Mutations in a nanobody directed at a bacterial nucleotidyl transferase domain

Target, a polymerase nucleotidyl transferase domain-containing protein: MKPSEALIANRVAIRRIVELHRAGNARIFGSVLRGEDTDASDLDILVDPTPQTTLFDIGAIRHELSKLLGVPVDVLTPNALPDTFRAAILDQAQAI

Starting nanobody: EVQLVESGGGLVQAGGSLRLSCVASGITIENDSVAWYRQPPGNERDWVATIFLVLTAYADSVKGRFTVSRDNAKNTLYLQMNSLEPEDTATYYCWDEDYDIWGQGTLVTVSS

Predicted starting complex, target first:
């Protein structure tokens, strides 16, 4: 299954899992955003942490989304984005 | 008032094509998940296709024959239906998931 198909079917559940782990503003970027994903692609998700959000929360989101969707999921915060690409990714990312 | 209005339904021979339109007013659908469903006579409403951003997904029964698209300038969702079969006979509805709003439906009849 392509990550894009999993995303379309599960938008509400994705937002809920992100919120349960003290984060918000779930967005997509990368190949899924551009419609270029394959069965081998990851689903790249960007979330905004709160001051209380820990790396454990981010890991839990990644684990639970991977389990829910049956595809590899990468979960990043703005500060975790590579410096070179951060501004472009933040500008292009689209809300789930 | 927010409203979705389908059009383009009609009678078509098997193997033919139709293009359905769903015009949205009172909302902008560009960033919404919008979908086509169909209800065959005497049956439940079945999912057909969804578009969200540039992403599309299709029911297995229509893959390769139907194409969903959106024209953001016209605030309109389309369904291009090719290689139509009698089993495609149904009332077709559009749905905006983000607002949870349905159109009134447009009837498609495919004759053999």

The site comprises helical target residues S4, E5, L7, I8, R11, V32, L33 and R34, and loop residues I28, G35, Q94, A95 and I96. Numbering is sequential along each chain and follows no antibody scheme. All structures and binding outcomes are computed, not measured. Mutations are always in the nanobody, and the starting design is the first lead.

1. L55->V/A57->L alters CDR2, where L55 packs against target S4, I8 and V32, and A57 against I8. The pair is computed to be unfavorable. No reliable pose emerges, though the shorter valine may reach its hydrophobic partners less well.

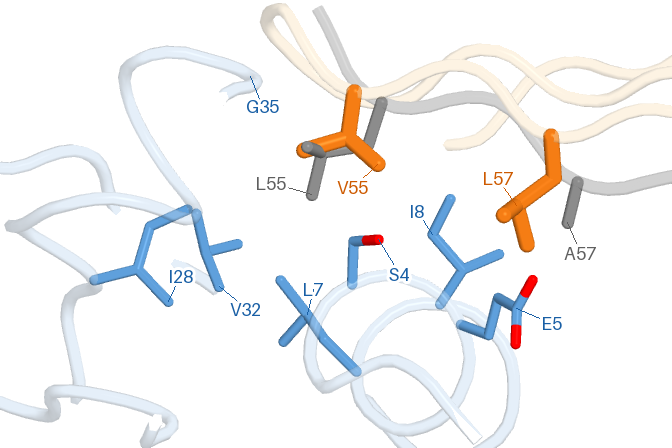
L55->V/A57->L near target S4, I8 and V32, with old side chains gray, new ones orange and target residues blue. Only one of the repeated predictions is pictured each time, with dashes for its possible hydrogen bonds; some don't hold up in repeat predictions, and the text doesn't count them.

2. S33->Q/L53->W replaces a CDR1 serine lying against target R11 and a CDR2 leucine against Q94. This is computed to be favorable and becomes the current lead. Q33 packs on target I8 and R11 and hydrogen-bonds to the I8 backbone, while W53 covers L33 and Q94 and hydrogen-bonds to the L33 backbone. Both larger side chains combine packing with a hydrogen bond, which plausibly outweighs the loss of the salt bridge from nanobody E97 to target R11.

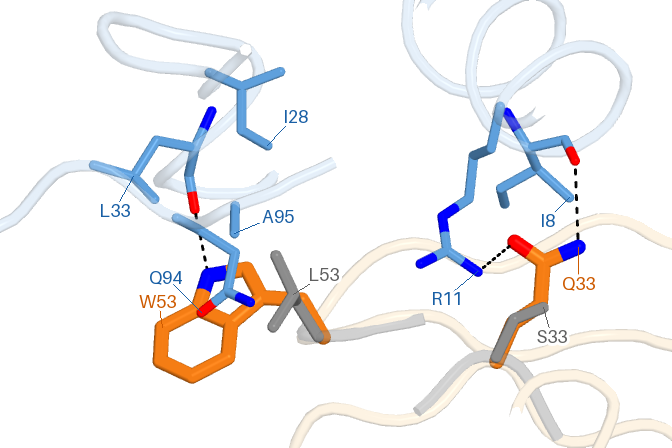
S33->Q/L53->W with target I8, R11, L33 and Q94.

3. V54->I/A57->L enlarges two CDR2 residues: V54 only grazes target L33, R34 and G35, and A57 now only grazes I8. The change is computed to be favorable and is carried forward. I54 packs against target R34, and L57 against E5 and I8, although nanobody T50 and L55 stop packing on I8. Added reach probably helps, and the presence of L57 here casts suspicion on V55 in trial 1.

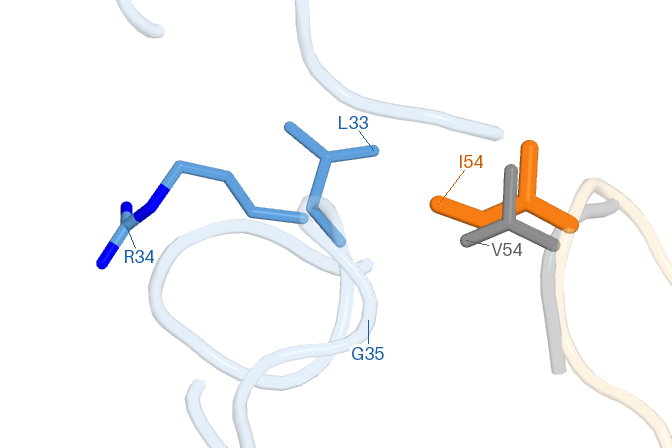
V54->I beside target L33, R34 and G35.

4. Q33->V/F52->Y changes the glutamine bonded to the target I8 backbone and the CDR2 phenylalanine resting on L7, I8 and R11. The result is computed to be strongly unfavorable, and the complex cannot be modeled with confidence. Valine cannot make the side-chain hydrogen bond, and tyrosine may bring a hydroxyl into nonpolar surroundings.

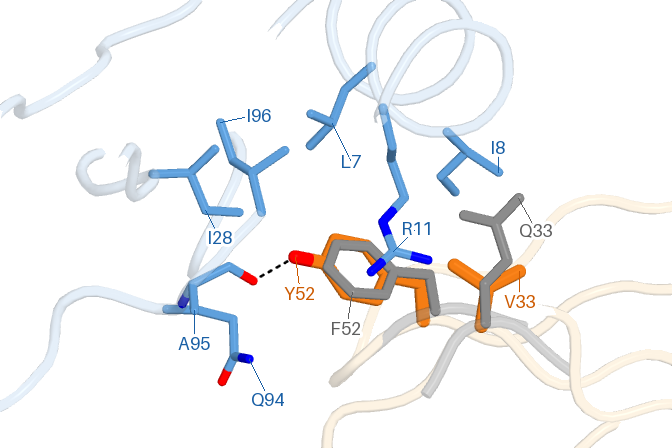
Q33->V/F52->Y among target L7, I8 and R11.

5. Q33->R/L57->Y replaces the same glutamine, along with the leucine that contacts target E5 and I8. Together they are computed to be highly unfavorable. The pose is uncertain, but arginine might be repelled by target R11, and tyrosine might be too bulky.

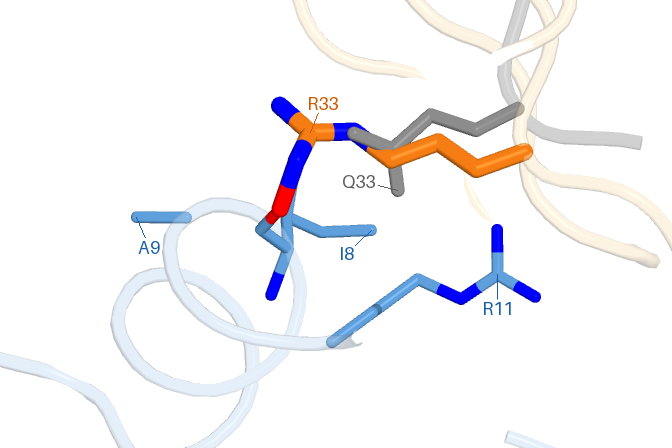
Q33->R near target I8 and R11.

6. T50->M/F52->Y involves a CDR2 threonine that now scarcely reaches target I8 and the phenylalanine on L7, I8 and R11. Binding is computed to be much less favorable. No dependable pose results. Y52 is shared with trial 4, making it a suspect, although it is never tested alone.

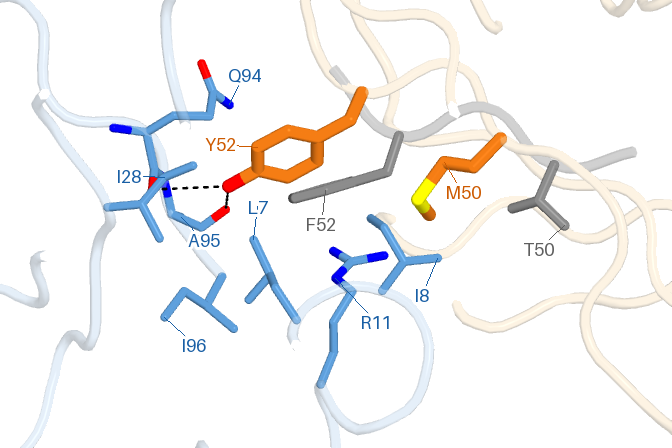
T50->M/F52->Y around target L7, I8 and R11.

7. F52->L/L57->I swaps the ring on target L7, I8 and R11 and the leucine on E5 and I8 for other hydrophobic residues. The exchange is computed to be markedly unfavorable. L52 loses target L7, and I57 loses E5. Nanobody W53 picks up L7 and I28 but gives up its hydrogen bond to L33, suggesting that the loop resettles around the smaller residue 52.

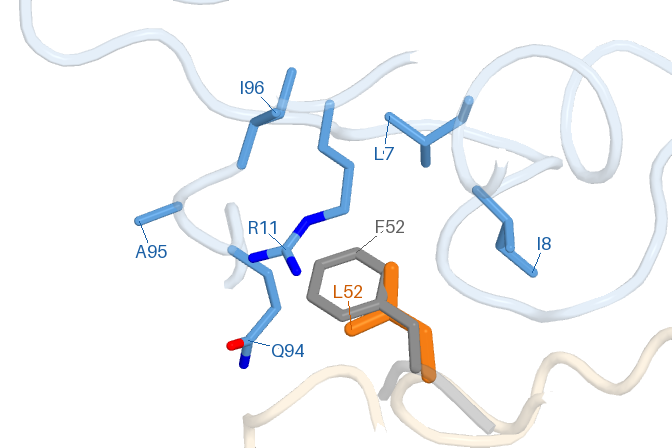
F52->L with target L7, I8 and R11.

8. I54->Q/L55->I changes the residue against target R34 and its neighbor against S4 and V32. This pair is computed to be strongly favorable and becomes the current lead. Q54 keeps R34, and I55 adds I8 to S4 and V32. Nanobody F52 regains target I96, and the W53 hydrogen bond moves from the L33 backbone to that of A95. Glutamine may suit the polar arginine while isoleucine seats the loop better, but their contributions cannot be separated.

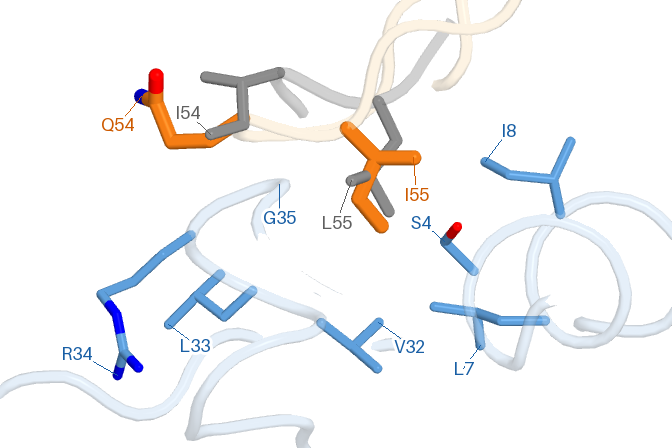
I54->Q/L55->I with target S4, I8, V32 and R34.

9. W53->K/I55->L replaces the tryptophan that covers target L33 and Q94 and bonds to A95, and the isoleucine on S4, I8 and V32. The outcome is computed to be very unfavorable. K53 retains only Q94, while nanobody F52 loses target L7 and Q54 loses R34. Since L55 keeps all its partners, the likelier cause is that flexible, charged lysine substitutes poorly for a broad ring.

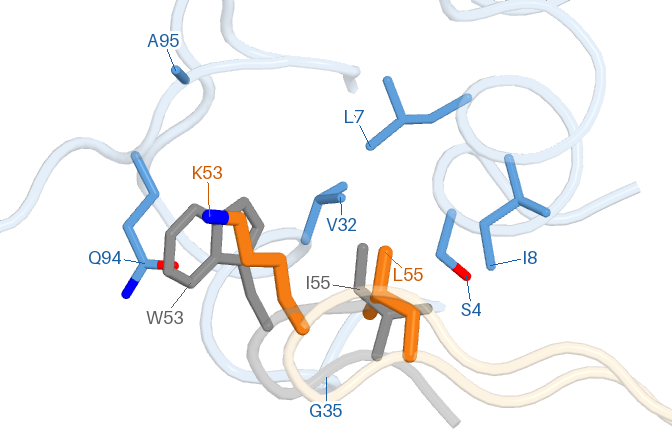
W53->K/I55->L near target S4, I8, V32, Q94 and A95.

10. T50->A/Q54->M alters the threonine at the fringe of target I8 and the glutamine against R34. The mutations are computed to be strongly unfavorable. With no trustworthy pose, contacts offer no explanation, although both remove a polar group.

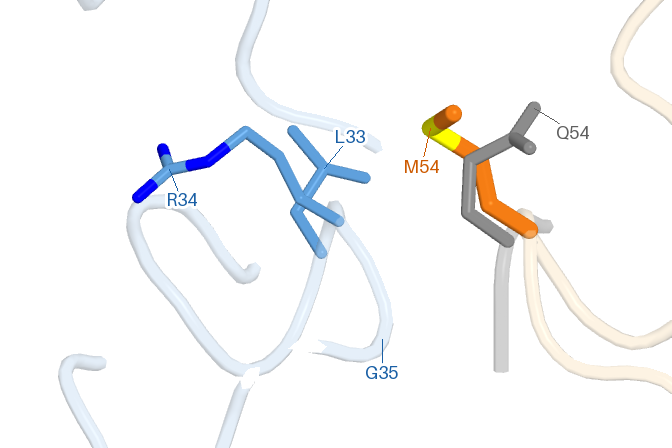
Q54->M beside target L33, R34 and G35.

11. F52->L/D98->S changes the ring on target L7, I8, R11 and I96 and the CDR3 aspartate salt-bridged to R11. Relative to the current lead, this is computed to be far less favorable. L52 keeps only I8 and R11, and S98 makes no stable contact. Nanobody Q33 releases target I8, and W53 loses its A95 bond while gaining L7 and I28, echoing trial 7. E97 pairs with target R11 again, apparently without making up for these losses.

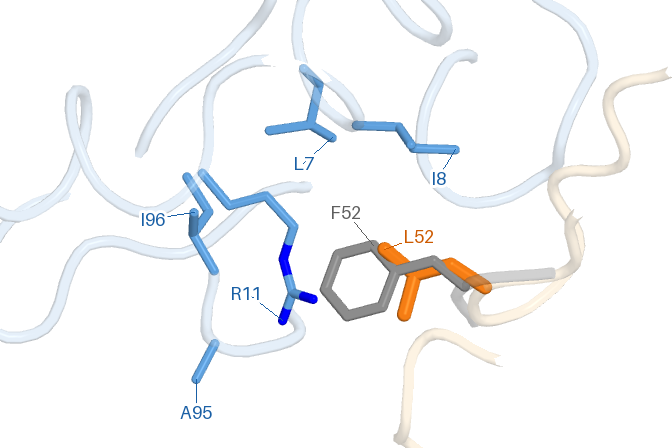
F52->L among target L7, I8, R11 and I96.

12. Q33->R/D98->E modifies two partners of target R11: the glutamine that also bonds to I8, and the salt-bridging aspartate. The combination is computed to be highly unfavorable, leaving the pose unresolved. Glutamate preserves the charge, so its extra length or the positive charge at 33 could be responsible.

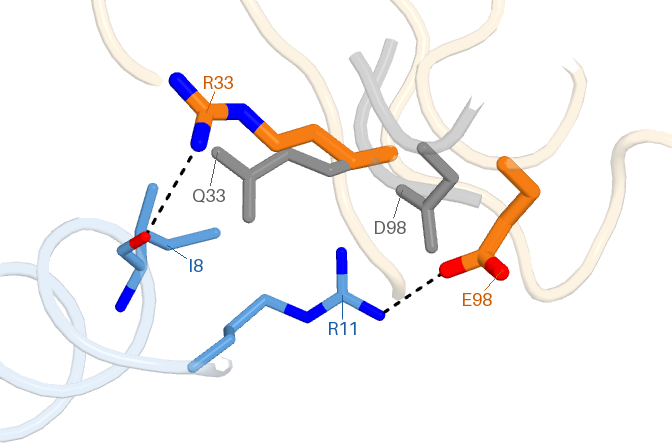
Q33->R/D98->E next to target I8 and R11.

13. T50->N/W53->Y exchanges the threonine grazing target I8 and the tryptophan engaging L33, Q94 and A95. It is computed to be markedly unfavorable. Yet both new residues keep the old contacts, and nanobody E97 regains target R11. The only loss, between nanobody F52 and target L7, hardly explains so large a decline.

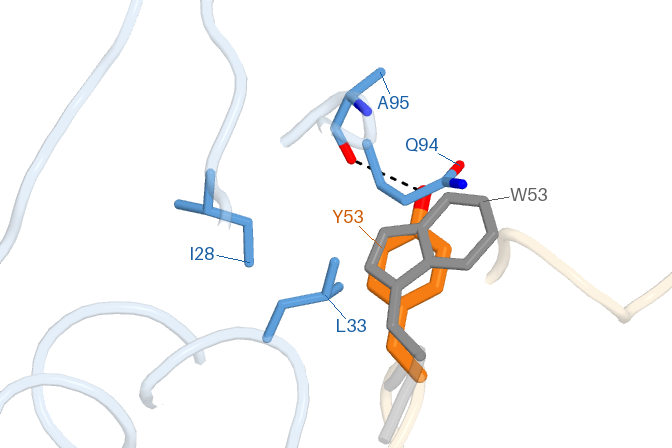
W53->Y with target L33, Q94 and A95.

14. T50->G/D98->E strips the side chain near target I8 and lengthens the acid paired with R11. The effect is computed to be strongly unfavorable. No convincing pose is found; glycine might loosen the start of CDR2, or glutamate might misplace the charge.

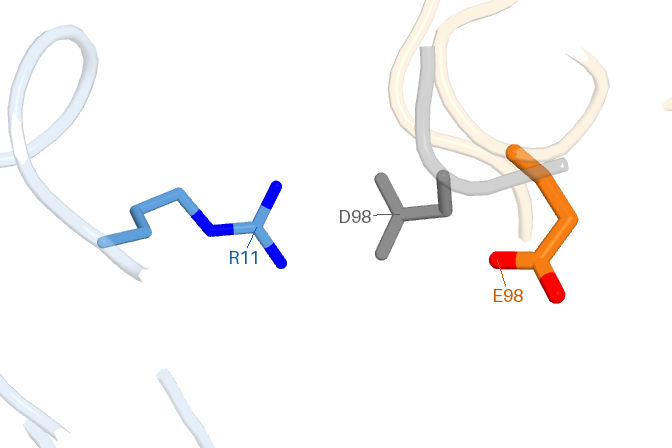
D98->E near target R11.

15. Q33->A/I55->L shortens the glutamine on target I8 and R11 and reshapes the isoleucine on S4, I8 and V32. This variant is computed to be very unfavorable and has no reliable pose. Leucine at 55 permits one in earlier leads, so losing the glutamine may matter more.

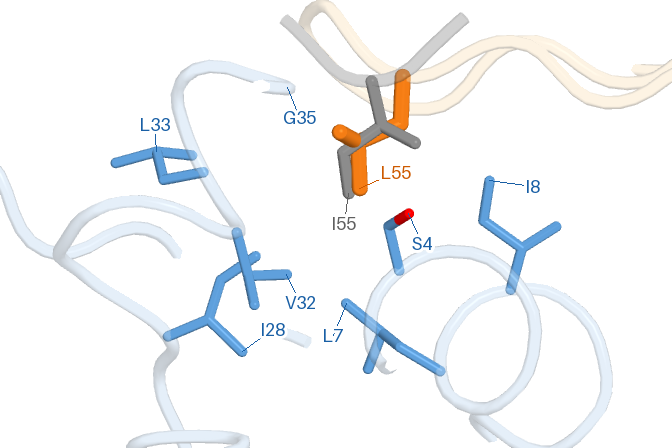
I55->L with target S4, I8 and V32.

16. Q33->A/D98->A removes the amide bonded to target I8 and the carboxylate paired with R11. Their joint removal is computed to be highly unfavorable. The binder's placement becomes uncertain, consistent with the loss of two polar anchors.

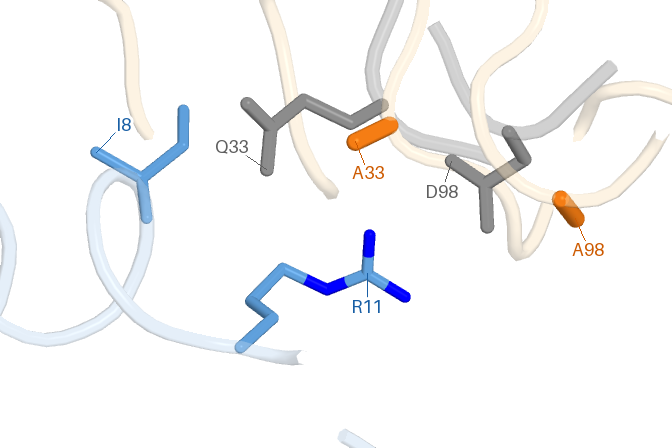
Q33->A/D98->A beside target I8 and R11.

17. N31->Y/D98->S replaces a CDR1 asparagine that just brushes target R11 and the aspartate salt-bridged to it. The pair is computed to be strongly unfavorable. Neither new residue holds a steady contact, and nanobody Q33 loses its bond to target I8. As in trial 11, E97 takes up target R11 but seems an inadequate replacement for D98.

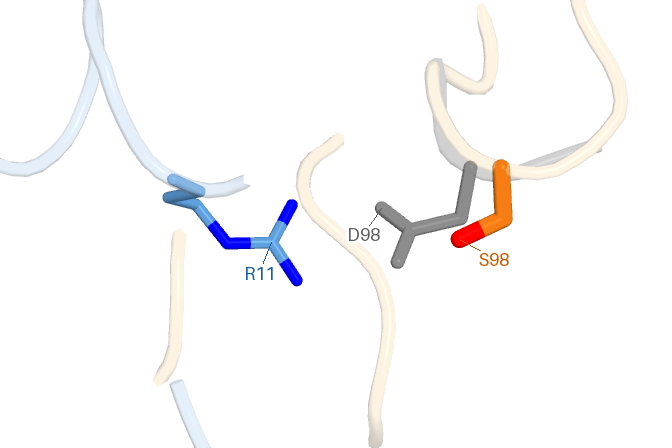
D98->S near target R11.

The best design is that of trial 8, carrying S33->Q/L53->W/V54->Q/L55->I/A57->L. Its modeled interface is confident, and its binding is computed to be far more favorable than that of the starting nanobody.

Final sequence: EVQLVESGGGLVQAGGSLRLSCVASGITIENDQVAWYRQPPGNERDWVATIFWQITLYADSVKGRFTVSRDNAKNTLYLQMNSLEPEDTATYYCWDEDYDIWGQGTLVTVSS

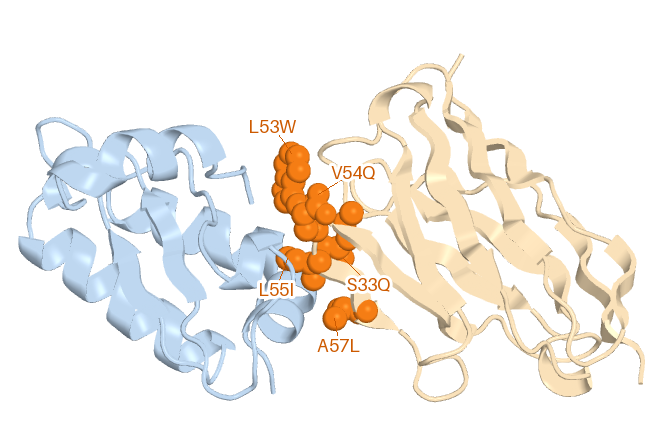
The final complex, with the target pale blue, the nanobody pale orange and side chains differing from the start as orange spheres.

For this target, the predictions favor a largely hydrophobic CDR2 face supported by polar anchors. Nanobody F52 spans target L7, I8, R11 and I96, while W53 covers L33 and Q94 and bonds to the A95 backbone. Branched aliphatic residues complete the face, with I55 on target S4, I8 and V32 and L57 on E5 and I8. The preferred polar residues are nanobody Q33 for the target I8 backbone, Q54 against R34, and the short acid D98 paired with R11.

The predictions disfavor smaller or hydroxyl-bearing residues at nanobody position 52, lysine or tyrosine at 53, short or positive side chains at 33, and neutral or longer ones at 98. Every variant replacing T50 also fares poorly, despite its marginal contact. Because all mutations come in pairs, these preferences for individual positions remain inferences.